Researcher: The starting design is a 67-residue minibinder against triosephosphate isomerase from Thermus thermophilus.

Target: MRRVLVAGNWKMHKTPSEARVWFAELKRLLPPLQSEAAVLPAFPILPVAKEVLAETQVGYGAQDVSAHKEGAYTGEVSARMLSDLGCRYAIVGHSERRRYHGETDALVAEKAKRLLEEGITPILCVGEPLEVREKGEAVPYTLRQLRGSLEGVEPPGPEALVIAYEPVWAIGTGKNATPEDAEAMHQAIRKALSERYGEAFASRVRILYGGSVNPKNFADLLSMPNVDGGLVGGASLELESFLALLRIAG

Starting design: LRRFSEVLGSELAEELLTDEEFRQLRDVYKEAYLVADDDASFAEAVEEFVSEEPGETAEKFRRVLAA

Predicted complex (target, then binder):
């Protein structure tokens, strides 16, 4: 029912020149897919993504966006700029931004609104640190982030919102939630979406797993009812492994 | 009953299943996980959902799952 999404979050990797080669090879080697593929490079790479990928089935998008429409916000990139570049997606509320840049739930909600105004689908990230999970508080913690990050956020349809569950302790570590633990959190997230937007809407929203996704674990994650794809870090940087994930998605 | 990753990697599954049939079998696992609460009820649910597929497809799935 929900179309699987494999979204590669490159984080702070690759130059525009390196990305050009990588995109050209992806385009050449892409198998027939029913699932959706997207690549989310750093801002300087987005013009290259537009040039190489725009006429393909591969989407692209940003890792962040300004909470402001325009103005004296030196160094920030607006949703209108991303729309002009043809971005399908943008990440908001990634744990690294929450941690290293102090981004709050309220700021994440403002960023999501700016994206929706421009027809860009936010990939909204939530997830608990290890100490919270060890206390048995993972679900209420993650749902408080989710509800706060969705305050005043009104997607026009379920296709205009994607949620990524990224347990902070699993990001880039090789550690992962079991498929069952990921499912339990994804189910709780879907239930919260149902309470917020109604059951018909929530049943169509894609919820991605964003721990250490790789070709060895992705099939079992995708076999879970409420896991709709991956927000992939390190495994998205090497073309061979990204292609392997796309083939698993099918 | 095996994890879906073990089914995906089997030689028999590669021989018998199309890409569409692999996706269909993944959907069977998803539906079974929704209704089951232990290994026995999971295996039972998988067989019930497999039985809802067209006969040739159901037979392919039974062979792959039994291997």
């Amino acid at each position: 029912m929900r179309r699987v999404l494999v979204a590669g979050n490159w984080k702070m990797h690759k130059t525009p020149s390196e990305a050009r080669v990588w995109f050209a090879e992806l385009k050449r080697l892409l198998p027939p897919l029913q699932s959706e593929a997207a690549v989310l490079p750093a801002f300087p790479i987005l013009p290259v993504a537009k040039e190489v990928l725009a006429e393909t089935q591969v989407g692209y998008g940003a890792q962040d966006v300004s909470a402001h429409k325009e103005g004296a916000y030196t160094g920030e990139v607006s949703a209108r700029m991303l729309s002009d570049l043809g971005c399908r997606y943008a990440i908001v509320g990634h744990s690294e931004r929450r941690r290293y840049h102090g981004e709050t739930d309220a700021l994440v909600a403002e960023k999501a609104k700016r994206l929706l105004e421009e027809g860009i689908t936010p990939i909204l990230c939530v997830g608990e640190p290890l100490e919270v999970r060890e206390k048995g508080e993972a679900v209420p913690y993650t749902l408080r982030q989710l509800r706060g990050s969705l305050e005043g956020v009104e997607p026009p349809g379920p296709e205009a919102l994607v949620i990524a569950y990224e347990p902070v302790w699993a990001i880039g570590t090789g550690k992962n939630a079991t498929p069952e633990d990921a499912e339990a959190m994804h189910q709780a997230i879907r239930k919260a979406l149902s309470e917020r937007y109604g059951e018909a809407f929530a049943s169509r929203v894609r919820i991605l797993y964003g721990g250490s996704v790789n070709p060895k674990n992705f099939a079992d994650l995708l076999s879970m009812p409420n896991v709709d794809g991956g927000l992939v870090g390190g495994a998205s940087l090497e073309l061979e492994s990204f292609l392997a994930l796309l083939r698993i998605a099918g | 009953l095996r994890r879906f990753s073990e089914v995906l990697g089997s030689e028999l599954a590669e021989e018998l299943l199309t890409d569409e049939e692999f996706r269909q079998l993944r959907d069977v696992y998803k539906e079974a996980y929704l209704v089951a609460d232990d290994d026995a009820s999971f295996a039972e649910a998988v067989e019930e959902f497999v039985s809802e597929e067209p006969g040739e497809t159901a037979e392919k799935f039974r062979r792959v799952l039994a291997a």

How does it sit?

Modeller: Every structure and outcome here is computed, with no binding measured. The binder's third helix lays R26, K30, Y33 and L34 across target residues L222 to P225, while its R23 reaches target Q34. Near the binder's N-terminus, F4 and S5 hydrogen-bond to target D220, and R3 forms a salt bridge with target E180.

Researcher: What do L12V and Y33H do?

Modeller: L12, in the second helix, has no lasting target contact, while Y33 rests on target S223, M224 and P225. The pair is expected to make little difference and is not kept. H33 retains M224 and P225, which may be all this position needs.

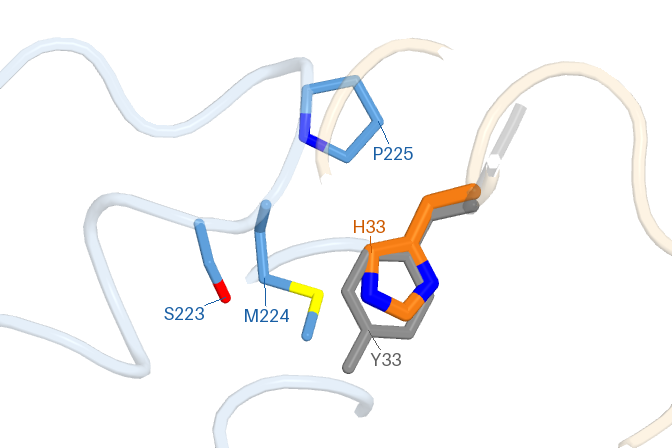
Y33H beside target S223, M224 and P225, with the old side chain gray, the new one orange and target residues blue. Here and below, any dashes link polar atoms that lie close in one sampled model; a bond that most other predictions lack is treated as absent in the text.

Researcher: And D19M?

Modeller: D19, in the third helix, makes no consistent contact. This edit is expected to help slightly and is carried forward. M19 lies against the target's terminal G250, where an uncharged, flexible side chain probably fits more comfortably than an acid.

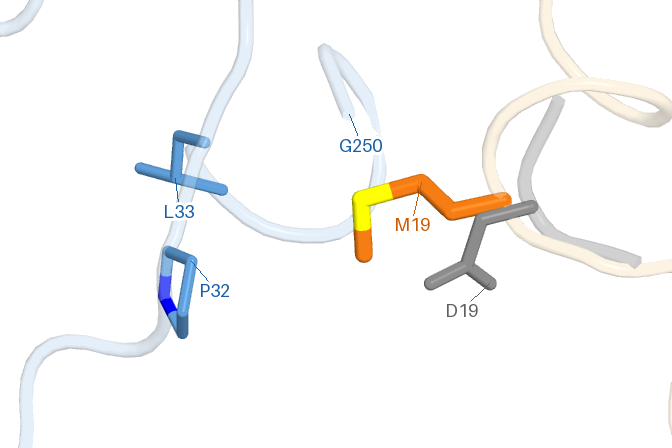
D19M with target P32, L33 and G250.

Researcher: What about K30R with Y33R?

Modeller: K30 touches target M1, S223 and P225 and hydrogen-bonds to the backbone of L222 and V227; Y33 sits as before. The prediction roughly matches the best design so far, so neither edit stays. R33 loses target S223. R30 adds backbone bonds and a salt bridge to target D228 but approaches target R2, whose like charge may offset the gains.

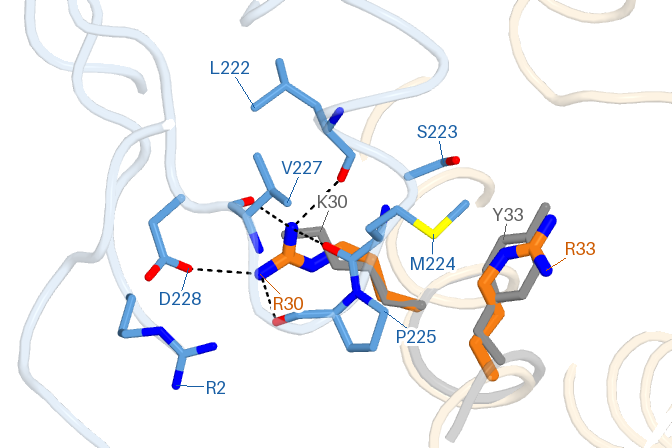
K30R and Y33R with target R2, L222 to P225, V227 and D228.

Researcher: And F22Y, D27Q and Y33R together?

Modeller: All lie in the third helix, where F22 touches target I248, D27 touches target M1, and Y33 covers its usual patch. No real change is expected, and they are dropped. Y22 hydrogen-bonds to the I248 backbone while binder K30 loses its backbone bonds, possibly an even trade.

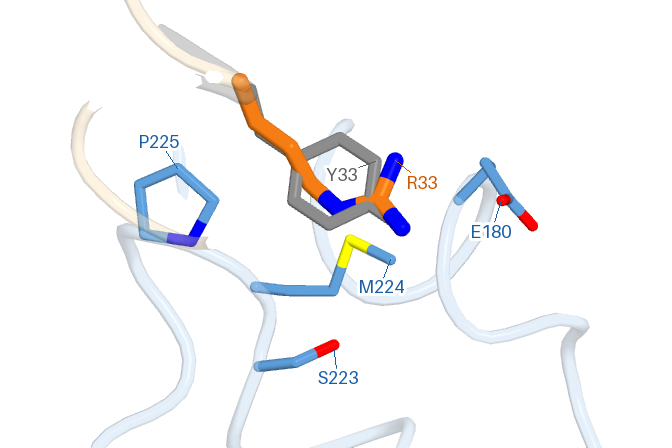
Y33R with target E180, S223, M224 and P225.

Researcher: What does Y33V do alone?

Modeller: It removes the ring lying on target S223 to P225. The effect looks neutral, so tyrosine stays. Valine still reaches M224 and P225, suggesting that a ring is unnecessary here.

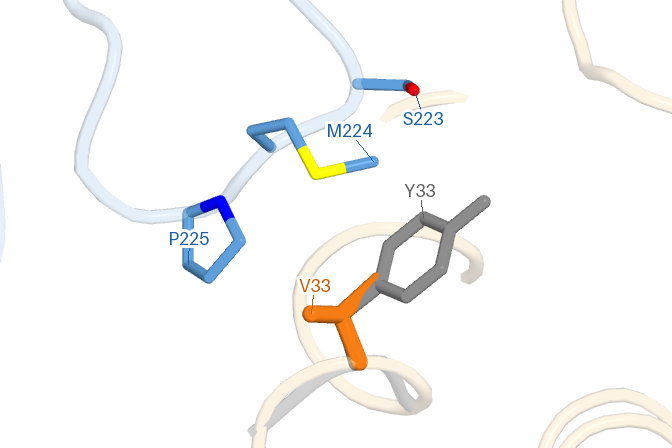
Y33V with target S223, M224 and P225.

Researcher: How about R3S with D27Q?

Modeller: R3 pairs with target E180 and touches P179 and D220; D27 meets target M1. These edits are expected to hurt and are discarded. Q27 keeps its contact, but S3 only grazes D220, and binder M19 leaves target G250. The lost salt bridge is a plausible cause, though it is not isolated.

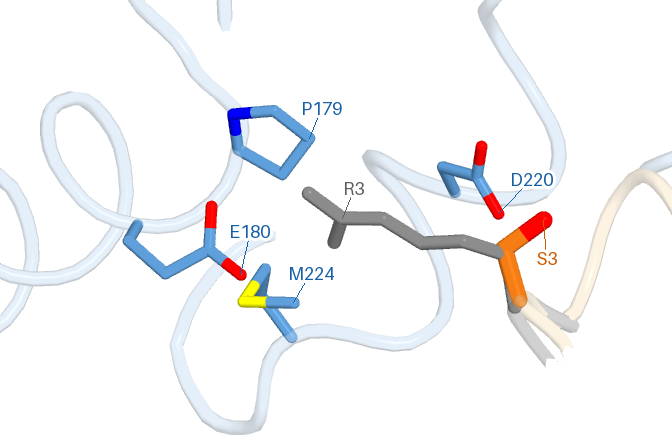
R3S with target P179, E180, D220 and M224.

Researcher: R23Q with K30F?

Modeller: R23 lies against target Q34 and G250, and K30 bonds to the target backbone at L222 and V227. The pair is expected to hurt badly and is rejected. The binder can no longer be placed reliably, so contacts cannot show which edit is responsible.

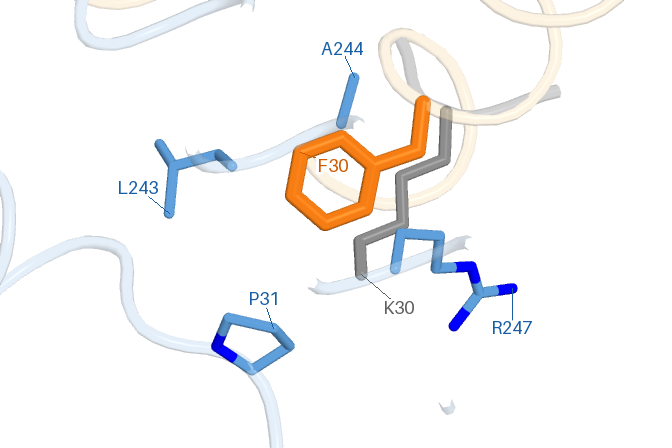
K30F, with the old binder overlaid on the new pose, near target P31, L243, A244 and R247.

Researcher: What happens with D37T?

Modeller: D37 is a loop residue without a stable target contact. The edit is expected to hurt, so aspartate stays. T37 makes no lasting contact either, while binder Y33 shifts toward target E180 and E183 and binder K30 loses its backbone bonds. Neutral designs lose those too, so the cause is unclear.

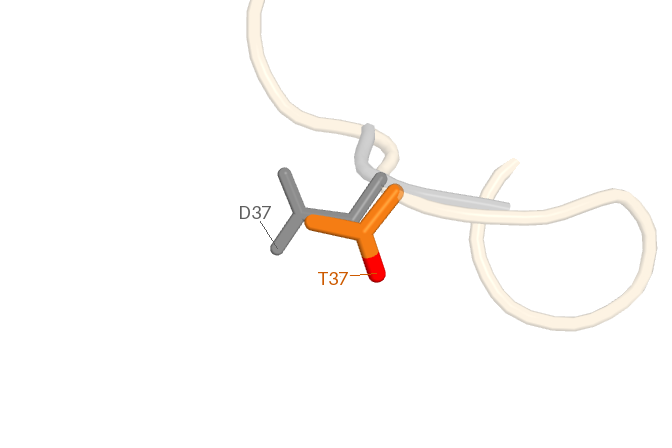
D37T, with no target residue close enough to draw.

Researcher: And F22W with L34H?

Modeller: F22 rests on target I248, and L34 on target P225. This combination is expected to hurt greatly and is not kept. W22 merely brushes target R247, H34 scarcely reaches P225, and binder R26 and K30 lose some packing. Excess bulk at 22 or polarity at 34 could be unseating the helix.

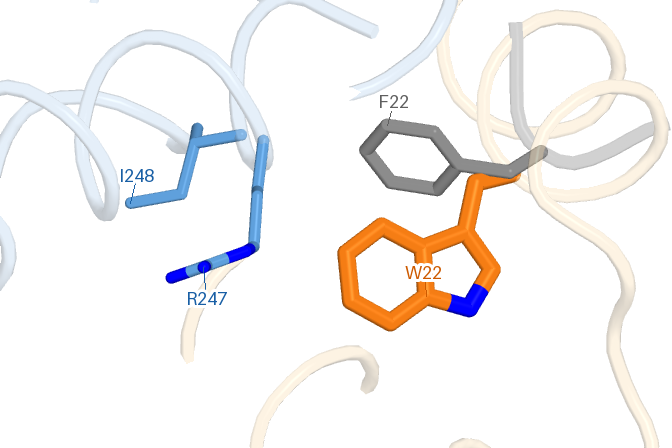
F22W with target R247 and I248.

Researcher: What about F4W and S5N in the first helix?

Modeller: F4 covers target A219 and S223, while S5 bonds to target D220 through backbone and side chain. The edits are expected to hurt severely and are dropped. W4 keeps phenylalanine's contacts, but N5 loses the side-chain bond. That points toward serine's hydroxyl, although tryptophan's size could also matter.

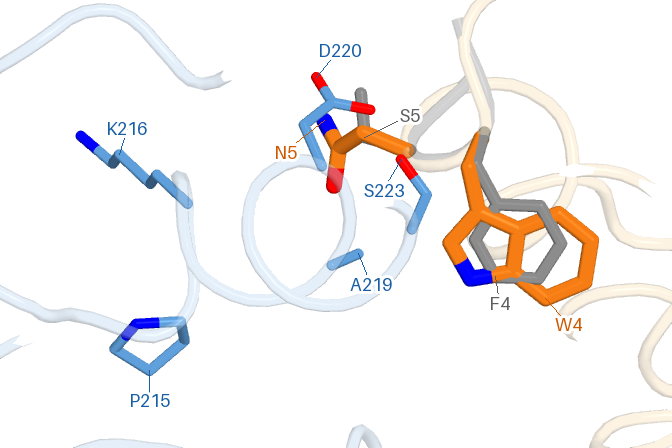
F4W and S5N with target P215, K216, A219, D220 and S223.

Researcher: And K30F by itself?

Modeller: It replaces the lysine bonded to the target backbone at L222 and V227. Alone it is expected to hurt badly, so lysine stays. Again no reliable placement emerges. Since other designs lose those bonds harmlessly, the likelier problem is a rigid ring where a flexible, positive side chain fits.

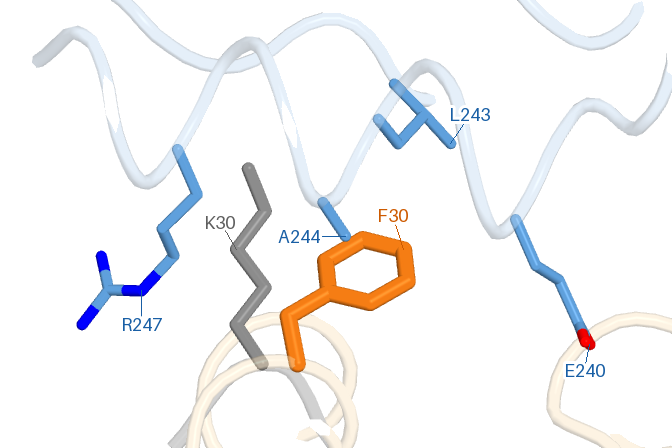
K30F, with the old binder overlaid on the new pose, near target E240, L243, A244 and R247.

Researcher: What does R23H do?

Modeller: R23 spans target Q34 and G250. Histidine is expected to hurt and is not adopted. It keeps those contacts and adds a bond to the G250 backbone, but binder F4 loses target A219. Perhaps the shorter side chain shifts how the binder sits.

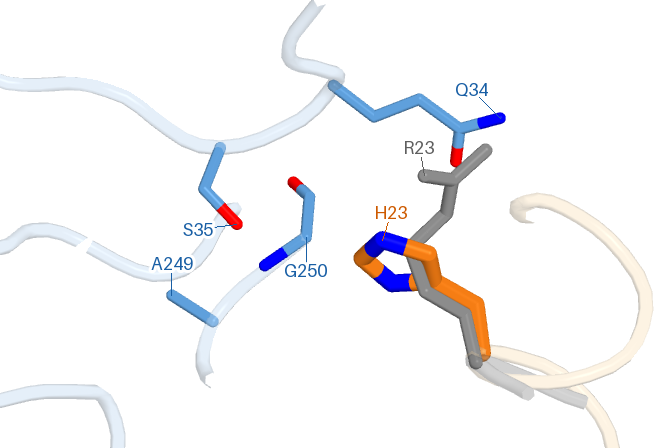
R23H with target Q34, S35, A249 and G250.

Researcher: How about L8I, R23L and R26L?

Modeller: L8, in the first helix, grazes target A219, and R23 meets target Q34 and G250. R26 lies across target L222 and S223 and bonds to the backbone of I248 and A249. The set is expected to hurt greatly and is rejected. No dependable pose remains, possibly because leucine lacks arginine's reach and hydrogen-bond donors.

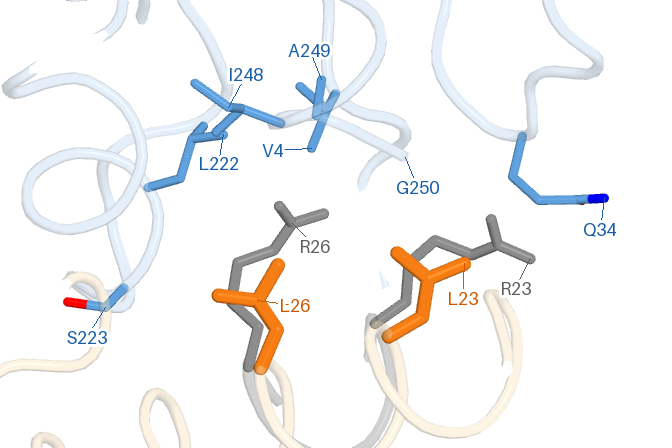
R26L and R23L with target Q34, L222, S223 and I248 to G250.

Researcher: And F4L with A13G?

Modeller: F4 touches target A219 and S223; A13, in the second helix, has no regular contact. Together they are expected to help slightly, making this the best design so far. L4 keeps S223 and the backbone bond to target D220, while binder F22 takes over A219. That repacking may contribute, but neither edit can be credited alone.

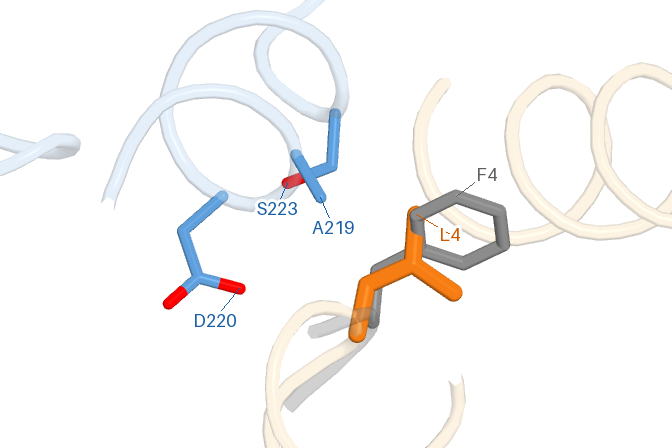
F4L with target A219, D220 and S223.

Researcher: What about L4Y?

Modeller: L4 contacts target S223 and bonds to D220. Little change is expected, so leucine stays. Y4 regains target A219, but binder F22 loses it and the backbone bond to D220 disappears, so gains and losses may cancel.

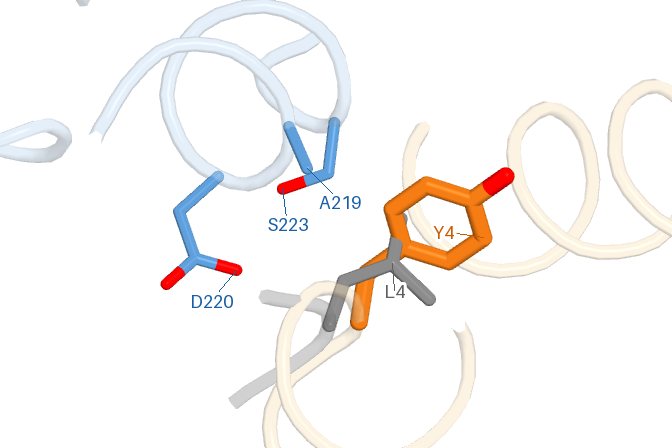
L4Y with target A219, D220 and S223.

Researcher: And R3S, G9N and F22I?

Modeller: R3 pairs with target E180, G9 in the first helix has no persistent contact, and F22 touches target A219. These edits are expected to help, and all are carried forward. S3 hydrogen-bonds to target D220, N9 bonds to the backbone of target P215, and I22 settles against target R247 and I248. Binder S5 adds bonds to the target backbone at K216 and D220. This network may outweigh the lost salt bridge, so the value of R3S seems to depend on its neighbours.

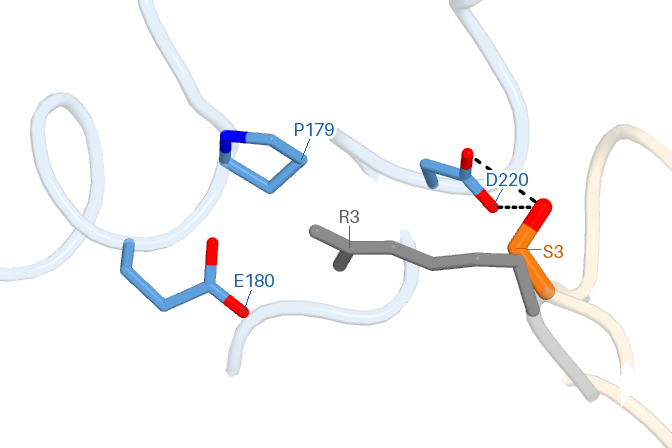
R3S with target P179, E180 and D220.

Researcher: What does L34R do?

Modeller: L34 sits on target P225. Arginine is expected to hurt, so leucine remains. R34 still touches P225, but a charged group probably suits proline's nonpolar ring less well.

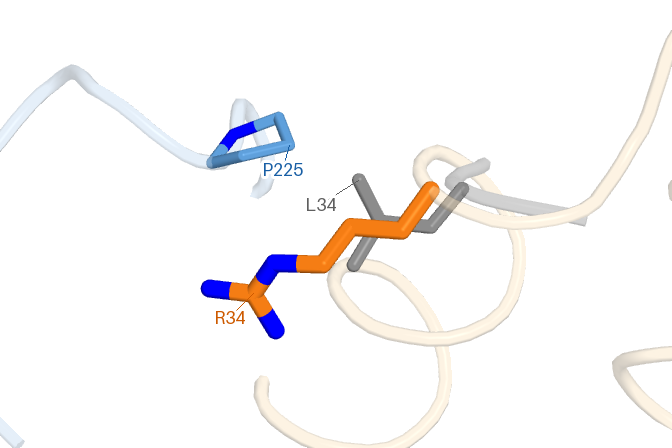
L34R with target P225.

Researcher: And R26L alone?

Modeller: R26 still crosses target L222 and S223 and bonds to the backbone of I248 and A249. The edit is expected to hurt severely and is discarded. L26 preserves the packing without the hydrogen bonds, suggesting that arginine's polar tip is what matters.

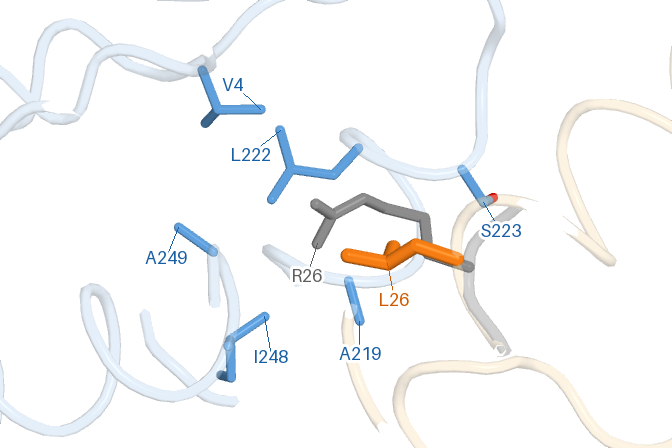
R26L with target L222, S223, I248 and A249.

Researcher: Which design comes out best overall?

Modeller: The one carrying R3S, F4L, G9N, A13G, D19M and F22I. It is predicted to be far better than the start, with a confidently modelled interface.

Final design: LRSLSEVLNSELGEELLTMEEIRQLRDVYKEAYLVADDDASFAEAVEEFVSEEPGETAEKFRRVLAA

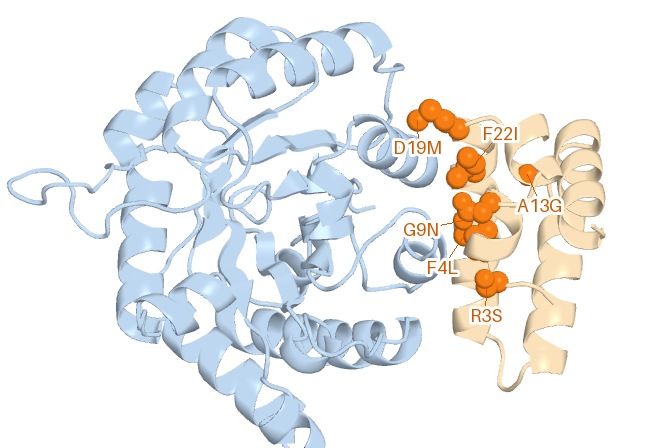
The final complex, with the target pale blue, the binder pale orange and side chains that differ from the start as orange spheres.

Researcher: What does this target want from a binder?

Modeller: The predictions favor long, positive side chains along the third helix: R26 bonding to the target backbone at I248 and A249, R23 beside target Q34 and G250, and lysine or arginine at 30 near target S223. Around them they favor nonpolar packing, with M19 on target G250, L34 on target P225 and, less certainly, I22 on target R247 and I248. Binder position 33 tolerates variety.

Near the binder's N-terminus, they favor small polar residues, S3, S5 and N9, bonding along target P215 to D220, with L4 packing alongside, though this rests on combined edits. They argue against the binder edits R26L, K30F, R23H, L34R and D37T, and against the pairs F4W with S5N and F22W with L34H.